The target is an archaeal HicB family antitoxin from a type II toxin-antitoxin system.

Target sequence: MSKFTAYIERDPETGFYVAVVPGIPGAHTQAETLDELQKNITEVVELCIGEMDPRTRKLLPEFIGIQQIEVSV

Starting minibinder: RRIEKPDGILIAAALRFGPRIERRGPNTYYIRFEFEGEVYEMEVRISPRNLERYRELSAELSRETRERIFQRYLERHQ

Co-folded model of the target and the binder:
């Protein structure tokens, strides 16, 4: 059992939720609800990982966190 | 085969395999593709920004890899 981090956004144009898992090619989906999105992104990751070279899988970057930064704009 | 509620794998397959994409509204597209002799068609609700993003992300995988992913997807769903 492996853990992956999904970045989730809500598209203001449609109201749909969009998920992407950085570092896994092709790992993206959308859904009308967060519950559907969770199921969809889990399946997408499983399928994409299943086609990934094992050596490449071992070299995926380690997730260590998310920080908000404040900038002058 | 008409798909009523396309998920991300179906959208990615349509974008990778199907050249026919028709815009039918501000956030609505009709997409048709053929895979292994079957014709799939769907109406996708997606913003233009996210459609372009999906196209870019889908292109990170080779056509052959996307085909294998879609084959396994079809096995899971029938």

All structures and binding changes here are a model's predictions, not measurements.

The first variant puts N50H and R72H into the starting binder, our initial template, and predicted affinity drops sharply. Binder N50 hydrogen-bonds to target D11, and binder R72 forms a salt bridge with target E51. Mostly neutral histidine may replace both poorly, but the variant cannot be placed reliably enough to check.

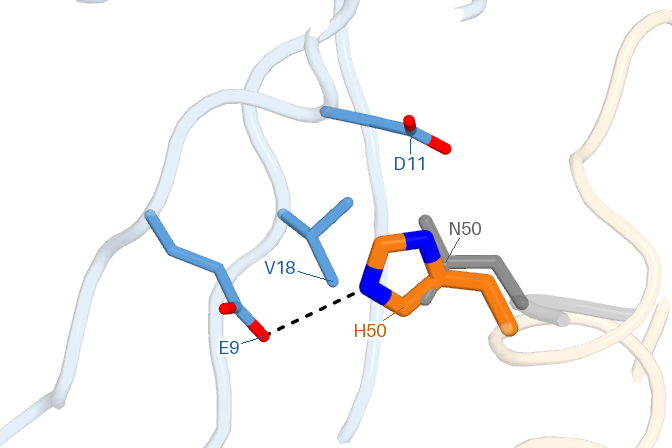
N50H, with the old side chain in gray, the new one in orange, and target E9, D11 and V18 in blue. Each close-up shows one of several predicted models, with close polar atoms joined by dashes; the text follows the consensus of the predictions, so the two can differ.

Following L57N and Y73N, the binder is predicted to bind much more weakly. N57 keeps the leucine's contact with target H28 and adds a backbone hydrogen bond to target G26. However, Y73 lies against target E43 and L47, whereas N73 only grazes L47. Links to target E36 and T29 also disappear, suggesting that the damage spreads.

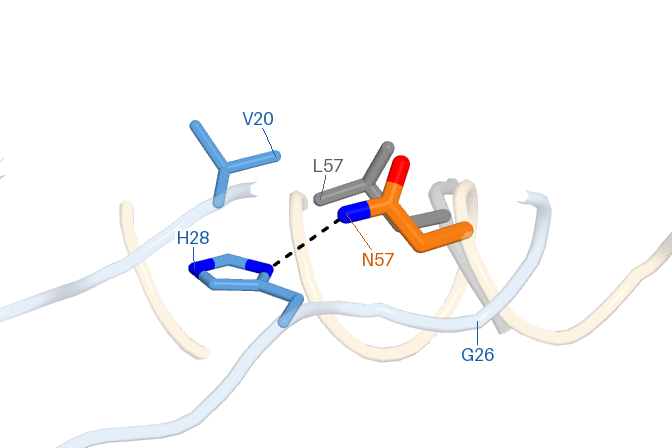
L57N beside target V20, G26 and H28.

One would expect the S47K/N50Y variant to bind far less tightly than the template. Both original residues are small and hydrogen-bond to target D11. Larger ones may not fit there, though no trustworthy pose is available to confirm that.

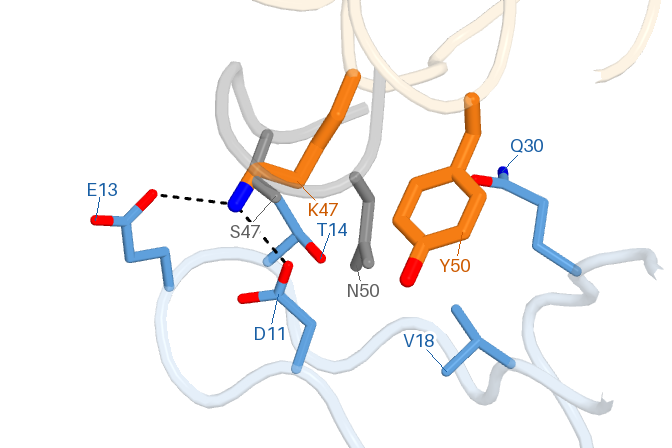
S47K and N50Y with target D11, E13, T14, V18 and Q30.

Basically, D7R plus R76E pushes predicted binding downward. Binder R7 turns a like-charge pairing with target E43 into a salt bridge. In helix 3, though, E76 gives up the arginine's salt bridges to target E43 and E46 and its packing against L47. That loss plausibly outweighs the gain.

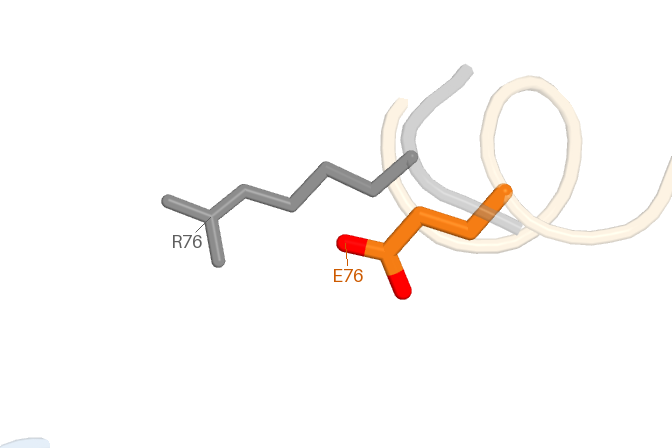
R76E, with the old binder laid onto the new pose.

With R68L and I69M, the modelled binder engages the target much less readily. In helix 3, L68 cannot keep the arginine's salt bridge to target E51, and M69 meets target L47 where the isoleucine meets C48 and E51. A looser hold around E51 is a likely cause.

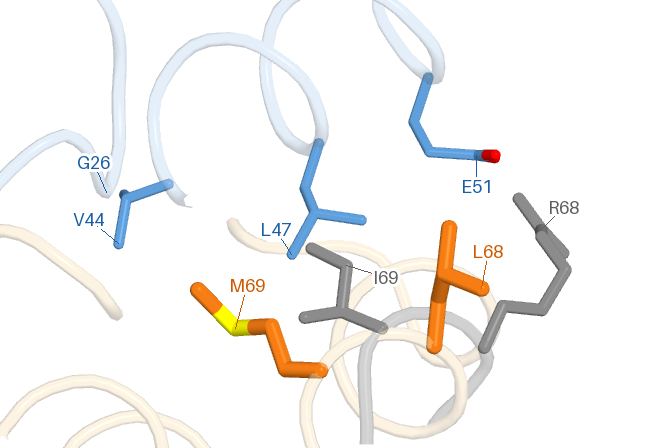
I69M and R68L near target G26, V44, L47 and E51, with the old binder laid onto the new pose.

It seems that L61Y with R76K is unfavorable to predicted binding. Binder Y61 keeps the leucine's contact with target P25, hydrogen-bonds to its backbone and reaches target C48. K76 still touches target L47 but loses the salt bridges to E43 and E46, so positive charge alone may not substitute for arginine's reach.

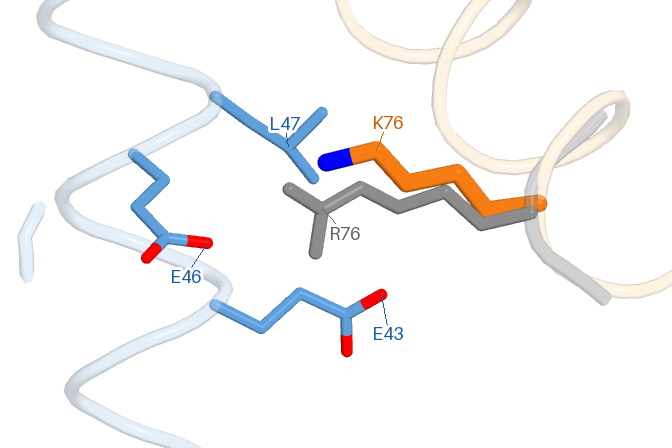
R76K facing target E43, E46 and L47.

Next come D7N and S62D, and predicted affinity goes up. Binder D7 sits in a loop close to the like-charged target E43, while neutral N7 just brushes target T29 and N40. Position 62 has no stable target contact either way, so relief of repulsion is the likelier explanation, although neither mutation is tested alone. Both join the template.

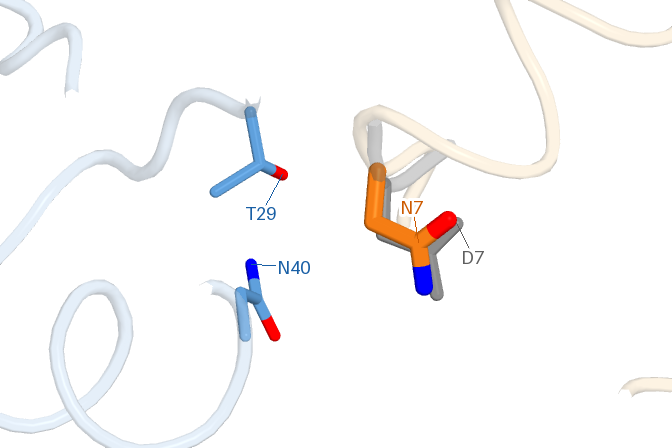
D7N near target T29 and N40.

Following G8R and R53Q, computed binding is much weaker. In helix 1, R8 keeps the glycine's backbone hydrogen bond to target T29 and gains a salt bridge to target E43. Meanwhile Q53 loses the salt bridge to target E9, and binder Y73 and H77 stop packing against target E43. The new arginine may be competing for an acid that is already well served.

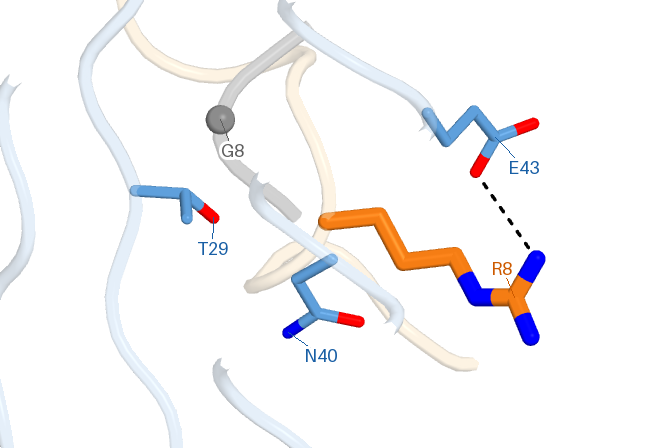
G8R with target T29, N40 and E43, the old binder superimposed on the new pose.

One would expect the L61F/R68K variant to bind less tightly than the template. Binder F61 stays on target P25 and trades G26 for C48. K68 still touches target E51, but without the salt bridge. As at position 76, lysine appears a poor stand-in for arginine, though both lysine variants also carry an aromatic at 61, which could share the blame.

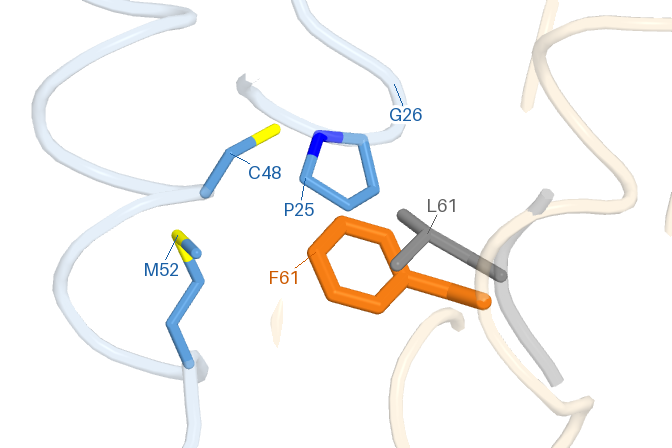
L61F among target P25, G26, C48 and M52.

K5E plus I11L pushes modelled binding down. Reversing the charge at binder loop position 5 removes the salt bridge to target E36, as you would expect when an acid faces an acid. L11 in helix 1 also lacks the isoleucine's contact with target Q30, so either loss could matter.

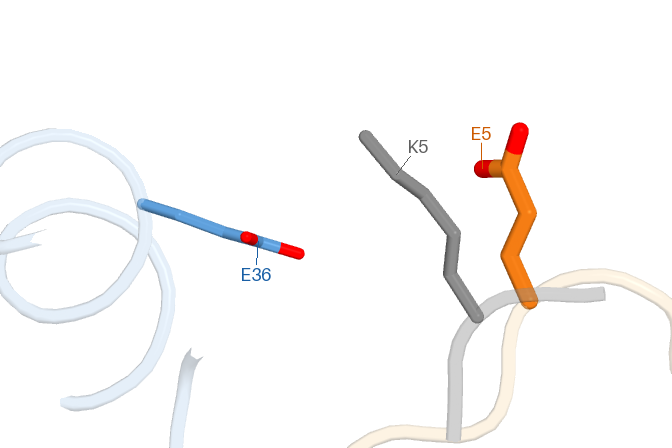
K5E next to target E36.

With I46V and L57A, the binder is predicted to engage the target more readily. V46 only skims target Q30, where the isoleucine packs, and A57 keeps the leucine's contact with target H28. Binder Y54 gains packing and another hydrogen bond with target Q30. Trimming its neighbors may let it settle better, though the credit belongs to the pair. Both mutations are carried forward.

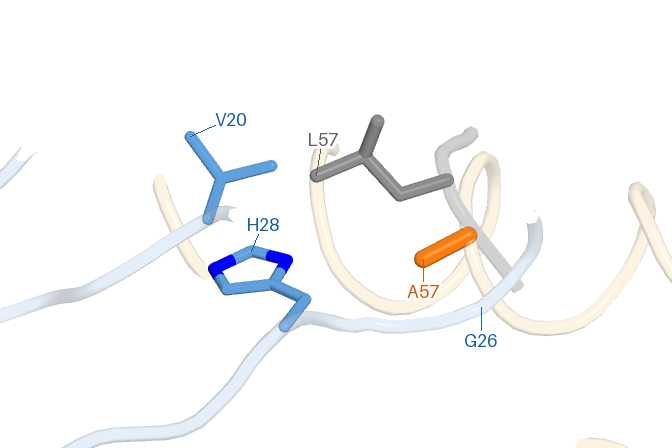
L57A beside target V20, G26 and H28.

It seems that I9Y with N50F is very unfavorable to predicted binding. Binder I9 nestles against target E43, V44 and L47, while Y9 reaches only V44. F50 packs against target V18, H28, T29 and Q30 but cannot keep the hydrogen bond to D11. The added aromatic packing apparently fails to pay for what is lost.

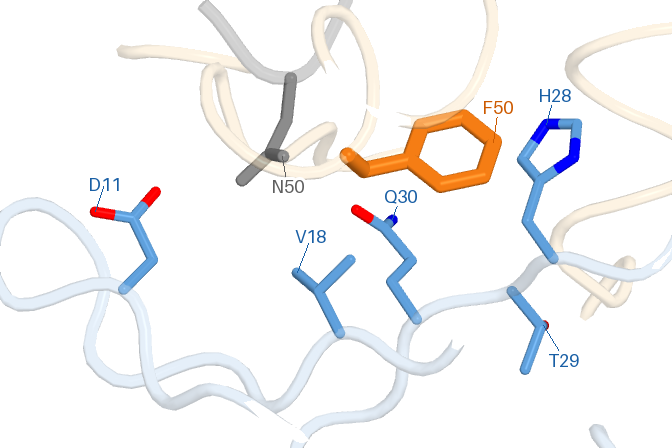
N50F with target D11, V18, H28, T29 and Q30.

For Y54F and E60R, both in helix 2, predicted affinity is about flat. F54 loses the tyrosine's hydrogen bonds to target Q30, but its ring still covers target H28, T29 and Q30. R60 stays against target P25 while losing a hydrogen bond to the G26 backbone. This suggests that the ring at 54 matters more than its hydroxyl. The template is unchanged.

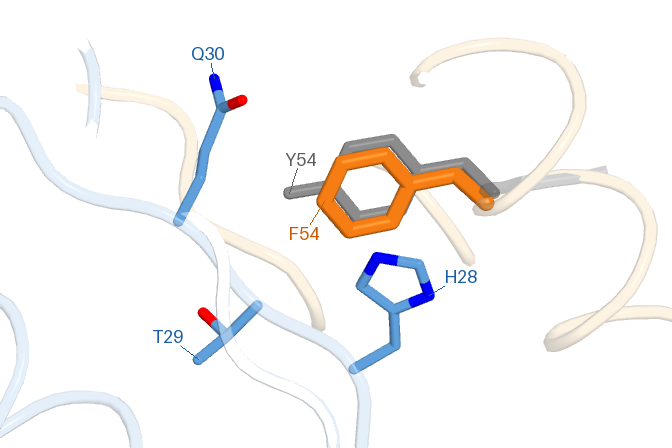
Y54F against target H28, T29 and Q30.

Following S47Y and R76F, the binder is predicted to bind far more weakly. The mutations remove a serine that hydrogen-bonds to target D11 and an arginine that pairs with target E43 and E46. Bulky rings probably suit these acidic patches poorly, but the pose is too uncertain to assign new contacts.

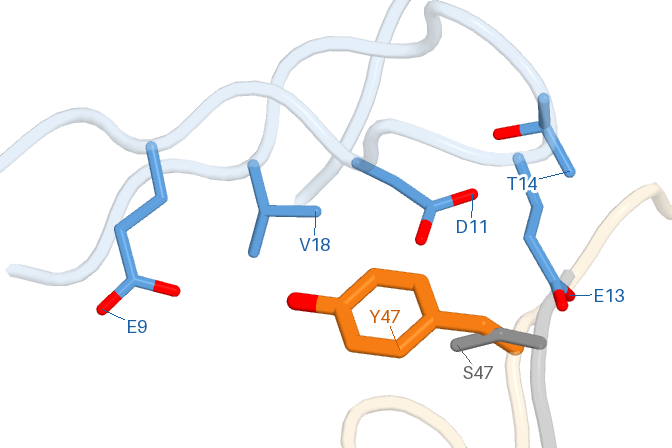
S47Y with target E9, D11, E13, T14 and V18.

One would expect the I69G/R76H variant to bind much less tightly. Binder I69 rests on target L47, C48 and E51, whereas G69 hardly reaches L47. H76 keeps none of the arginine's contacts. Helix 3 thus loses both packing and salt bridges, and glycine may also destabilize it.

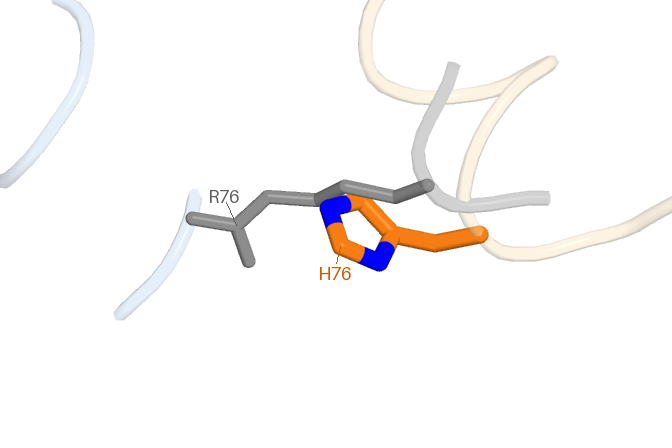
R76H, with the old binder superimposed on the new pose.

Basically, E60L plus H77Y lowers predicted binding. L60 keeps target P25 but loses the hydrogen bond to the G26 backbone, Y77 preserves the histidine's contacts with target E43, and binder R72 comes off target L47. The Y54F/E60R variant loses the same G26 bond at no evident cost, so the contacts do not clearly explain this drop.

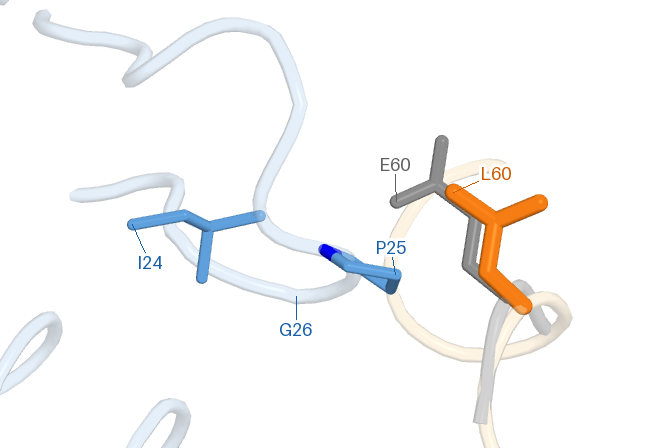
E60L near target I24, P25 and G26.

With I9Y and A57S, the modelled binder engages the target far less readily. S57 touches target H28 just as alanine does, while Y9 again keeps target V44 and loses E43 and L47. Both I9Y variants fare badly, which points to tyrosine being too bulky here without isolating it.

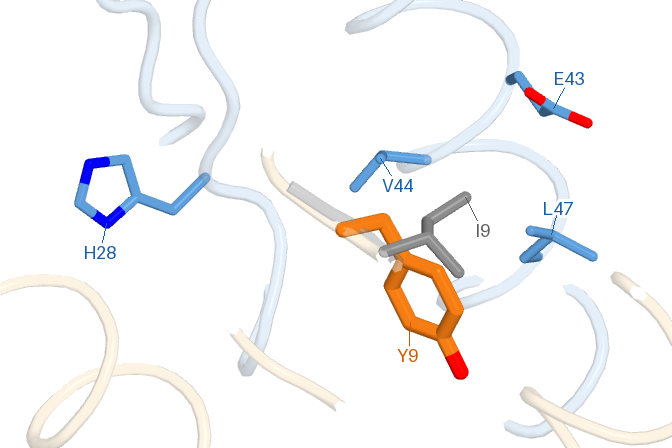
I9Y among target H28, E43, V44 and L47.

It seems that R45E with R72Y is very unfavorable to computed binding. In strand 3, E45 retains the packing against target F16 and the backbone hydrogen bond to Q30, though it brings negative charge to an acidic target. Y72 exchanges the salt bridge to target E51 for contacts with E43, and binder I69 slips off target C48 and E51. The disruption around E51 is again a plausible cause.

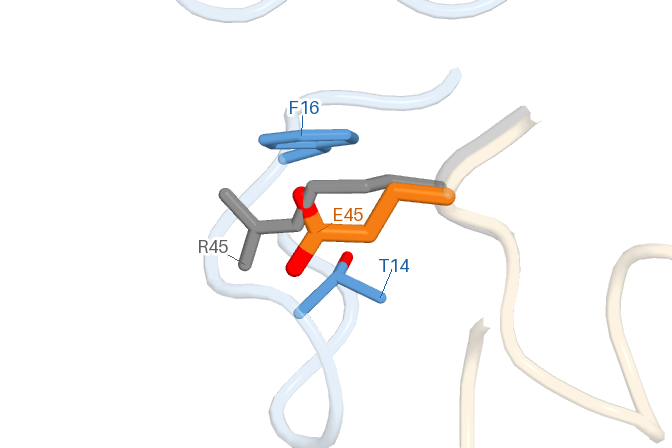
R45E beside target T14 and F16.

The best design carries D7N, I46V, L57A and S62D. It has a confidently modelled interface and is predicted to bind far better than the start.

Final sequence: RRIEKPNGILIAAALRFGPRIERRGPNTYYIRFEFEGEVYEMEVRVSPRNLERYREASAELDRETRERIFQRYLERHQ

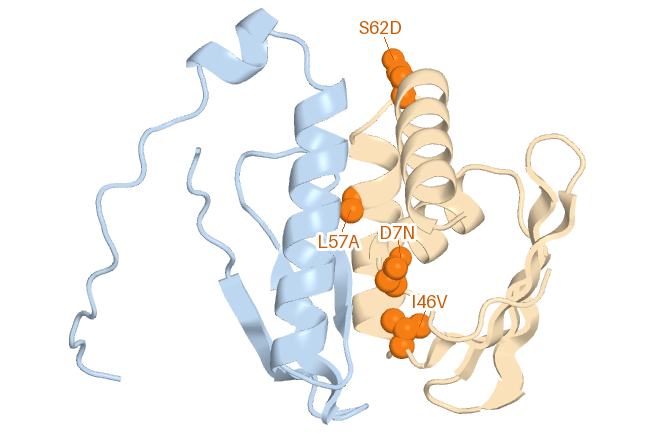
The final complex, with the target in pale blue, the binder in pale orange and the mutated side chains as orange spheres.

The predictions favor a binder that answers this target's acids with positive charge: K5 for target E36, R53 for target E9, R68 and R72 for target E51, and R76 for target E43 and E46. Arginine looks preferable to lysine at 68 and 76. Small polar side chains, S47 and N50, suit target D11, and a neutral residue at binder position 7 appears better than an acid.

For packing, they favor binder I9, I69 and Y73 against the target helix around L47, and an aromatic ring at 54 over target H28 to Q30, with small neighbors at 46 and 57. They disfavor variants that put bulky rings at binder positions 9, 47 or 50, strip down the side chains at 69 or 73, or trade away the established salt bridges. Since every variant pairs two mutations, treat each single-position preference as an inference.